Binder mutations at a PepSY domain

A tryptophan sits on a helix of the target, a PepSY domain-containing protein from Alphaproteobacteria, beside strands that mix nonpolar and charged side chains. The binder is a helical minibinder of 76 residues. All structures and effects on binding here are a structure prediction model's educated guesses, not measurements.

Target sequence: MKKTLLAAIMMLAAVPAFAEPSCNPGAELTPIWQSIKTFEDEGGEVMSFKINGGGCYEIYGKVDGANMEVFFDPNTGEELDRIEA

Starting binder: NNNAKEIAKLEALESQLQEQIDEIAMSFYEPNYRRAKKGGGSKKTERERERVRREIRRLIEMLEAIQQQIQQLEAQ

Backbone model:
Amino acid sequence: MKKTLLAAIMMLAAVPAFAEPSCNPGAELTPIWQSIKTFEDEGGEVMSFKINGGGCYEIYGKVDGANMEVFFDPNTGEELDRIEA
Amino acid sequence: NNNAKEIAKLEALESQLQEQIDEIAMSFYEPNYRRAKKGGGSKKTERERERVRREIRRLIEMLEAIQQQIQQLEAQ
């Protein structure tokens, strides 16, 4: 009989890594309002904000009905990543 | 020239508005972060969030208007 069975059984069902970005806040941080504006300009509704344990600005809010955690670099104000919560 | 003095006044106001927005965000949003994620979503709490979002948006719009005025004065 043919051995068409693949070793694909060990598909490294890629371990999805929710790697929150790391930030290294400098001496002068961007104003928080810039990250809030960026999130709201896309239609986001801010529910909360913090400076997280990785040193990033983090917005928790809704985008198109989904709860999102959105991470910004406090040195540049740019979005680094987002995770549906 | 008078533009330089006016620009300096507008830049001071810009800094004050940025501080005001950041203070609102740190005083309202940051302390309630965990509650917000747990779905602390009473209608009363959601109305408070909406009021704060509107206030911050209004202040950002003022800030952008100031930034545009500075840009116009610098182009003269």

Mutations are always in the binder, and target residues are marked as such. Each variant is built on the running best, initially the starting binder, and replaces it only if predicted to bind better.

1. Y29, in helix 1, lies along target strand V46 to F49, while I56, in helix 3, grazes target I36. True or false: Y29F+I56E is predicted to bind less tightly than the running best. Result: True, far less tightly. No reliable pose emerges. A charge in a nonpolar spot may be responsible, or the missing hydroxyl.

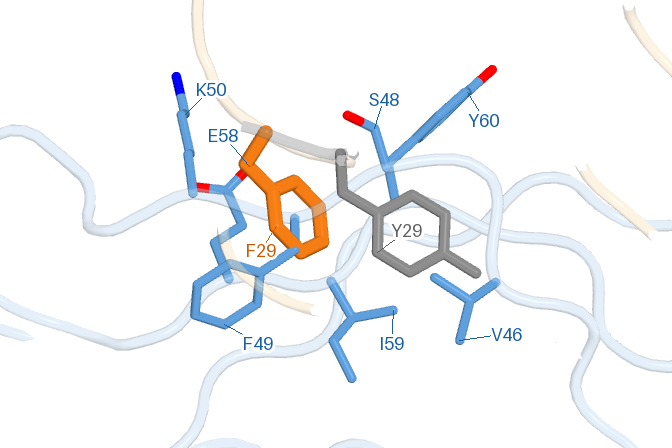
Y29F near target V46, S48 and F49, with the old side chain gray, the new one orange and target residues blue. The close-ups each come from a single predicted structure, whose polar contacts are dashed; the text goes by what most predictions agree on, which may be fewer bonds.

2. D22, in helix 1, touches target P31 and I32 and hydrogen-bonds to the backbone of target I32 and W33. Imagine changing only this residue, as D22S. How would affinity compare? Result: Higher predicted affinity; this becomes the running best. Serine only brushes target I32, but binder A25 now meets target F49. Shedding a partly buried charge may outweigh the lost hydrogen bonds.

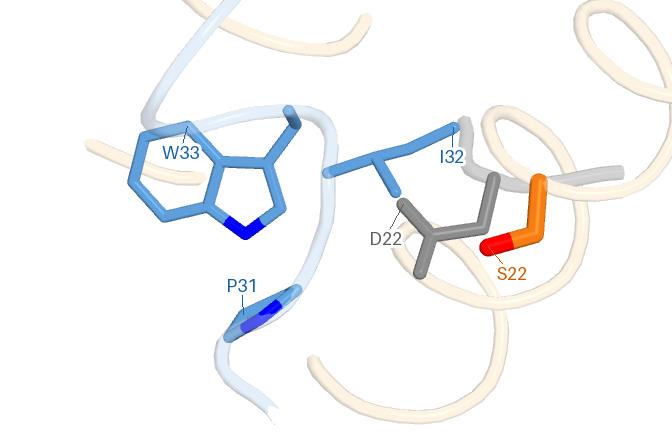
D22S beside target P31, I32 and W33.

3. Y29's backbone hydrogen-bonds to target S48; neighbouring E30 pairs backbones with target F49 and touches target K50. Predict the effect of Y29W+E30Q on complex formation. Result: Predicted to be favoured, and both mutations carry forward. The backbone bonds persist, W29 reaches target I36, and Q30 hydrogen-bonds to the target I51 backbone. The larger ring, the amide or both could help.

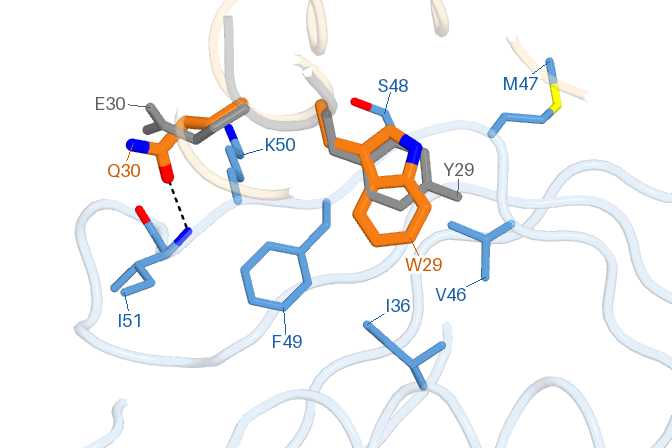
Y29W+E30Q among target I36, V46, S48, F49 and I51.

4. W29 rests against target I36, V46, S48 and F49; R53, in helix 3, touches target E45 and bonds to the target V46 backbone. True or false: W29R+R53W is expected to weaken binding. Result: True, greatly. R29 finds no lasting contact, while W53 takes over W29's former partners. Apparently a ring supplied from helix 3 is no substitute.

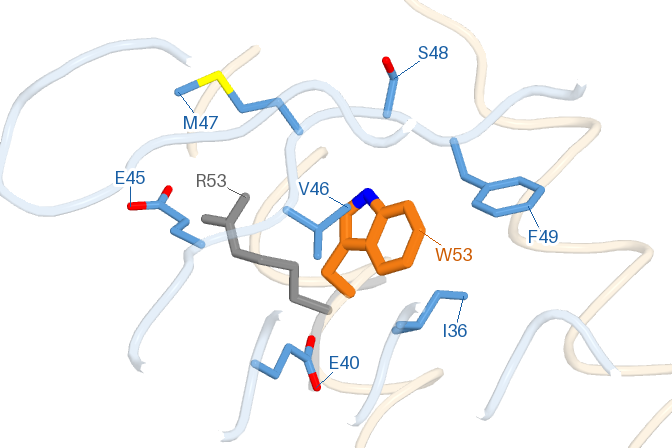
R53W with target I36, V46, M47 and F49.

5. W29 spans the target's helix and strand, and A36, in helix 2, touches target Y60. How would the affinity of W29L+A36I compare? Result: Much lower predicted affinity. L29 only skims target F49 and K50, the new isoleucine has no stable partner, and Q30 loses its hydrogen bonds. Leucine may be too small to anchor this stretch, though A36I could contribute.

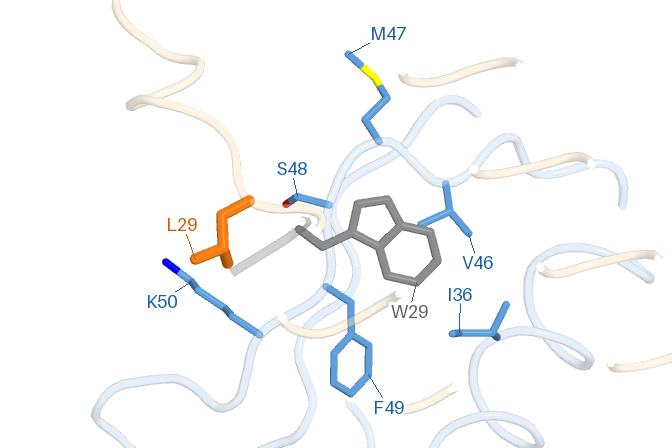
W29L with target I36, V46, S48 and F49.

6. A25, in helix 1, touches target F49, and R49, in helix 3, lies against target M47. What does A25S+R49Y do to complex formation? Result: Predicted to be strongly disfavoured. S25 keeps its contact, while the tyrosine hardly reaches target M47. These small shifts explain little, although a hydroxyl may suit the nonpolar surroundings of position 25 poorly.

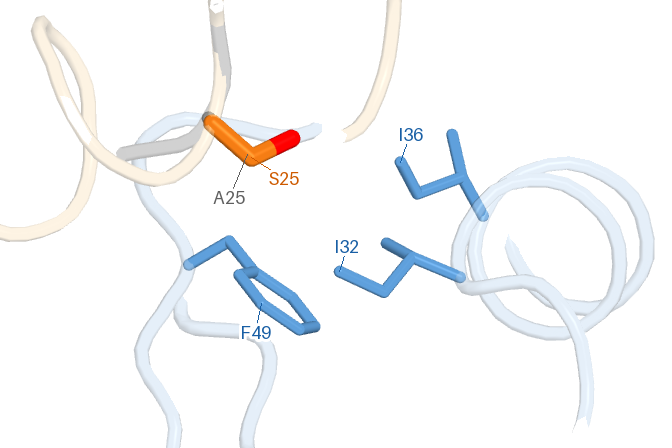
A25S near target I32, I36 and F49.

7. Y33, in helix 2, covers target S48 to K50, E58 and Y60, hydrogen-bonding to that glutamate; A36 adjoins target Y60. True or false: Y33I+A36L lowers predicted affinity. Result: True, sharply. L36 adds target M47, but I33 retains only target K50 and Y60, and the backbone bonds of W29 and Q30 rearrange. A branched side chain probably covers these strands less well than a flat ring.

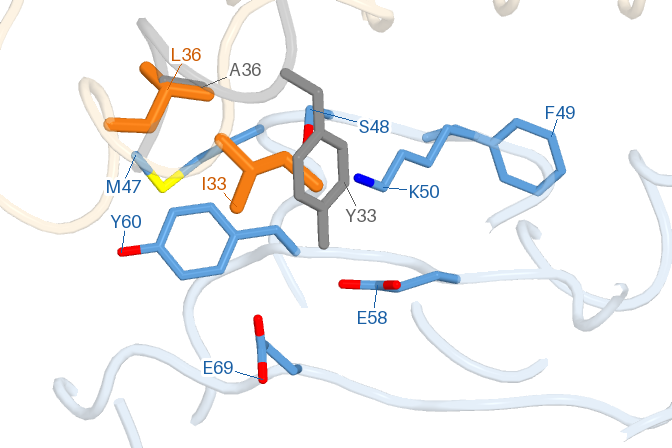
Y33I+A36L over target M47, K50, E58 and Y60.

8. Y33 lies across the target's strands, and I60, in helix 3, nestles against target W33, I36 and K37. Imagine Y33Q+I60E: how would affinity compare? Result: Far lower predicted affinity, with no trustworthy pose. Losing the ring and burying a carboxylate are both plausible causes.

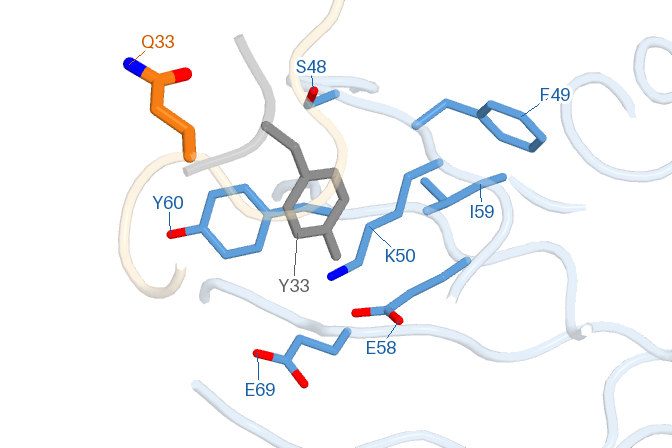
Y33Q with target S48, K50, E58 and Y60.

9. W29 sits between target I36 and F49, and Q67, in helix 3, touches target W33. Predict the effect of W29I+Q67W on complex formation. Result: Predicted to be heavily disfavoured. The binder has no convincing placement, so contacts cannot show which mutation is responsible.

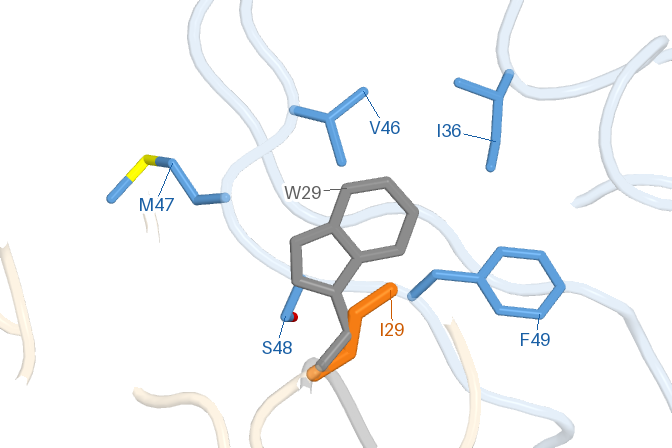
W29I with target I36, V46 and F49.

10. Q18, in helix 1, touches target P31 and hydrogen-bonds to target W33, which Q67 also contacts. True or false: Q18S+Q67E is predicted to bind less tightly. Result: False; it is predicted to bind more tightly and becomes the running best. S18 nearly loses contact, while E67 stays against target W33. The contacts offer no clear reason, but Q18's hydrogen bond appears dispensable.

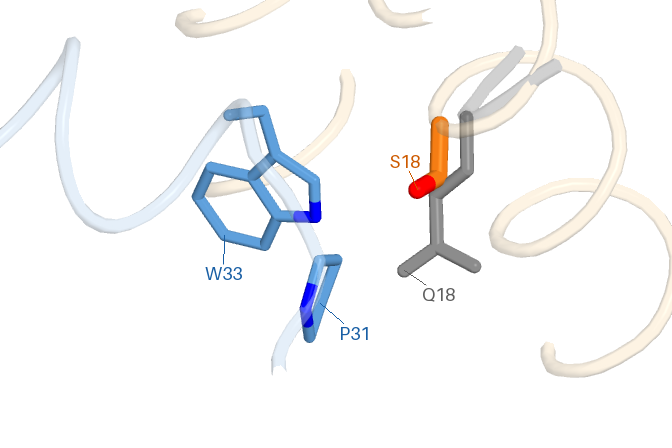
Q18S beside target P31 and W33.

11. M26, in helix 1, meets target F49 and I51, while R49 now only grazes target M47. How would the affinity of M26L+R49L compare? Result: Comparable predicted affinity, so neither mutation is kept. L26 holds the same partners and adds target I32, and L49 remains marginal. Either nonpolar side chain seems adequate at position 26.

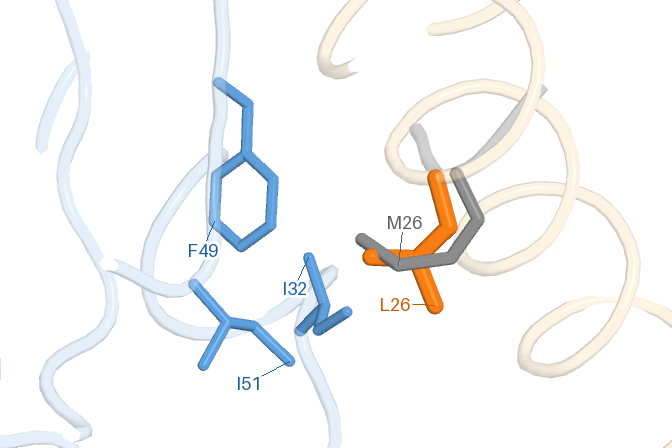
M26L among target I32, F49 and I51.

12. E64, in helix 3, forms a salt bridge with target K37 but lies near the like-charged target D41. Predict the effect of E64K on complex formation. Result: Predicted to leave it essentially unaffected. K64 still touches target K37, but the bridge disappears, as does binder R57's bridge to target E40. Relief from repulsion may offset these losses.

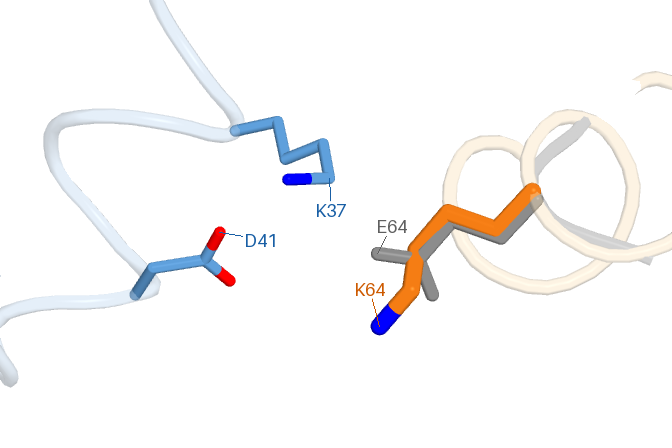
E64K near target K37 and D41.

13. Q30 hydrogen-bonds to the backbone of target F49 and I51, and R57, in helix 3, pairs with target E40. True or false: Q30L+R57F reduces predicted affinity. Result: True, by a wide margin. The binder shifts, L30 keeps only target K50, and F57 lies against target I36 and E40. Neither side chain can hydrogen-bond, which may loosen the alignment.

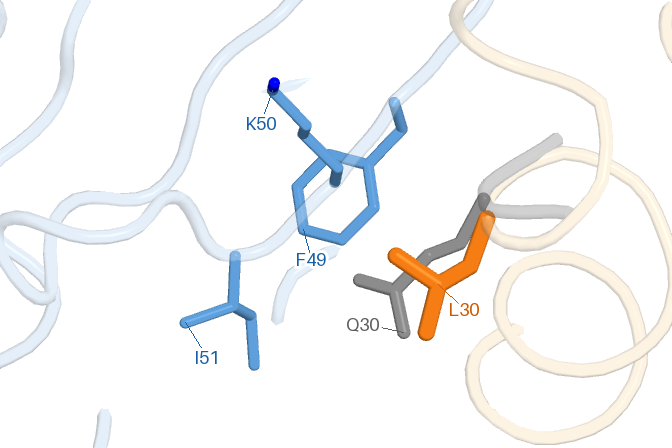
Q30L along target F49, K50 and I51.

14. Y33 covers the strands and offers its hydroxyl to target E58. Imagine Y33F alone: how would affinity compare? Result: Predicted affinity is roughly unchanged, and tyrosine stays. F33 keeps the packing without the hydrogen bond, suggesting that the ring does the work.

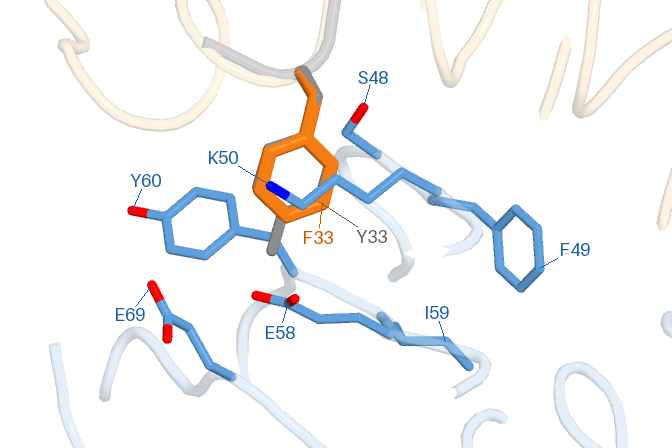
Y33F over target S48, K50, E58 and Y60.

15. W29 contacts target I36, V46, S48 and F49. What does W29I alone do to complex formation? Result: Predicted to be strongly disfavoured. I29 scarcely reaches target S48, and Q30 loses its hold on the strand. With no accompanying mutation, this points to the broad tryptophan ring as an anchor for its neighbour too.

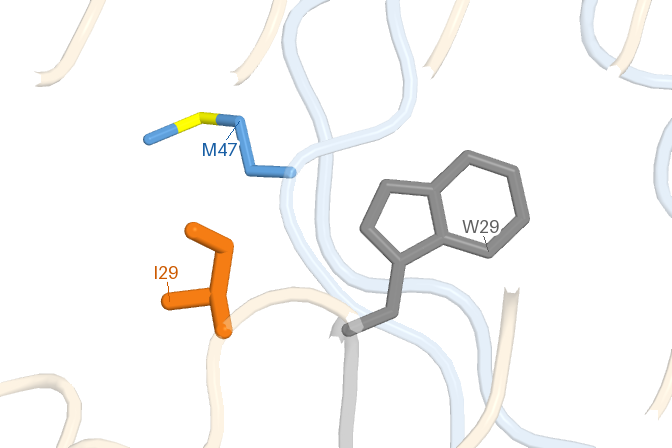
W29I near target M47.

16. L63, in helix 3, leans on target W33. True or false: L63F is expected to bind less tightly. Result: True, much less. F63 still touches target W33 and binder S18 gains a hydrogen bond to it, but E67 loses that residue and I60 loses target I36. The bulkier ring may push helix 3 away.

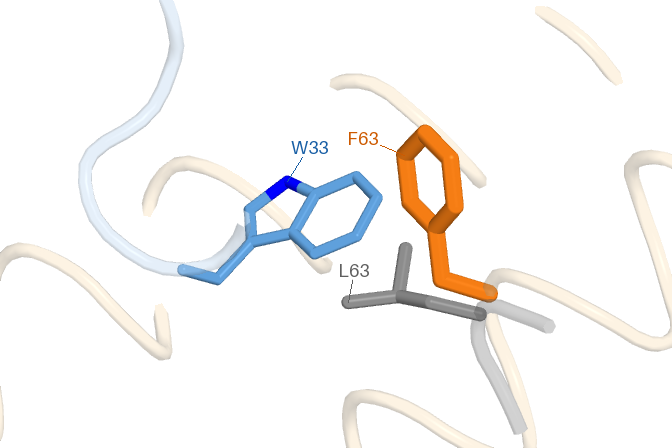
L63F against target W33.

17. Y33 lies over target S48 to K50, E58 and Y60. How would affinity compare with Y33Q alone? Result: Lower predicted affinity. Q33 just brushes target K50, and W29 and Q30 lose their hydrogen bonds to the strand, so the ring probably steadies this segment. The drop is milder than with Y33Q+I60E on an earlier running best, hinting that I60E adds harm.

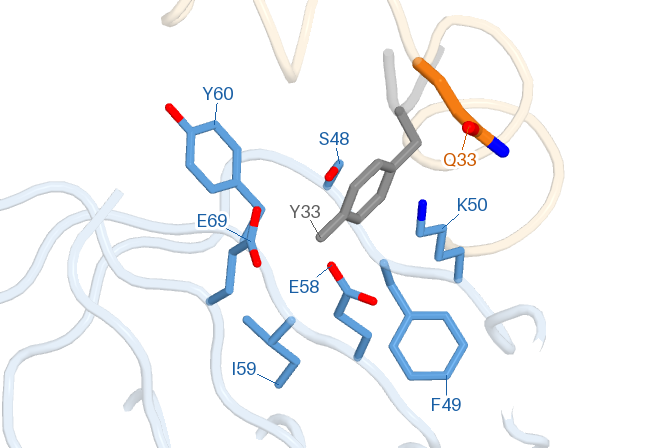
Y33Q near target F49, K50, E58 and Y60.

18. R57 forms a salt bridge with target E40, and L63 touches target W33. Predict the effect of R57H+L63P on complex formation. Result: Predicted to be greatly disfavoured. H57 hydrogen-bonds to target E40 and P63 keeps its contact. Proline may distort helix 3, though the lost salt bridge could also matter.

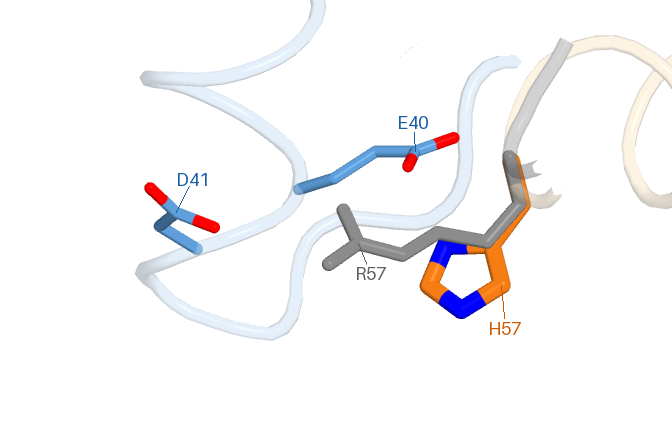
R57H near target E40 and D41.

The overall best is variant 10, carrying Q18S+D22S+Y29W+E30Q+Q67E. It is predicted to bind far better than the starting binder, with a confidently modelled interface.

Final binder: NNNAKEIAKLEALESQLSEQISEIAMSFWQPNYRRAKKGGGSKKTERERERVRREIRRLIEMLEAIEQQIQQLEAQ

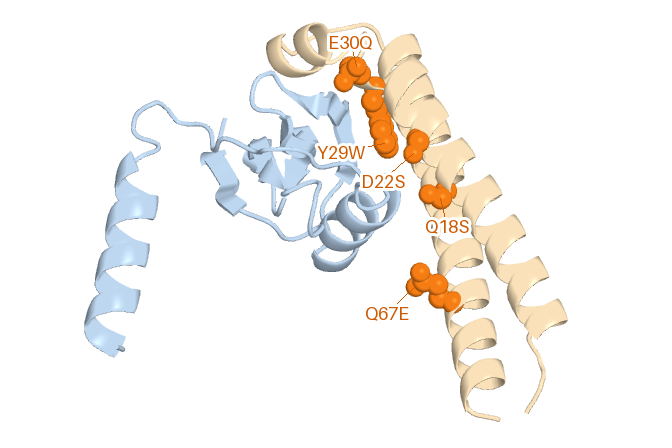
The final complex, with the target pale blue, the binder pale orange and side chains that differ from the start as orange spheres.

For this target, the predictions favour tryptophan at binder position 29, reaching between target I36 and F49, and an aromatic ring, tyrosine or phenylalanine, at 33 over the strands. Between them, Q30 hydrogen-bonds to the target backbone. Around target W33 they favour snug aliphatic packing from I21, I60 and L63, although only 63 is tested alone. Serine suits 22 and, alongside E67, 18. Methionine or leucine serves at 26, and either charge at 64. The best design also retains A25, R53 and R57, whose individual contributions remain unresolved.

The predictions argue against aliphatic or charged replacements at 29, losing the ring at 33, and extra bulk at 63. Less certainly, because these mutations come in pairs, they discourage acidic side chains at 56 or 60 and proline in helix 3.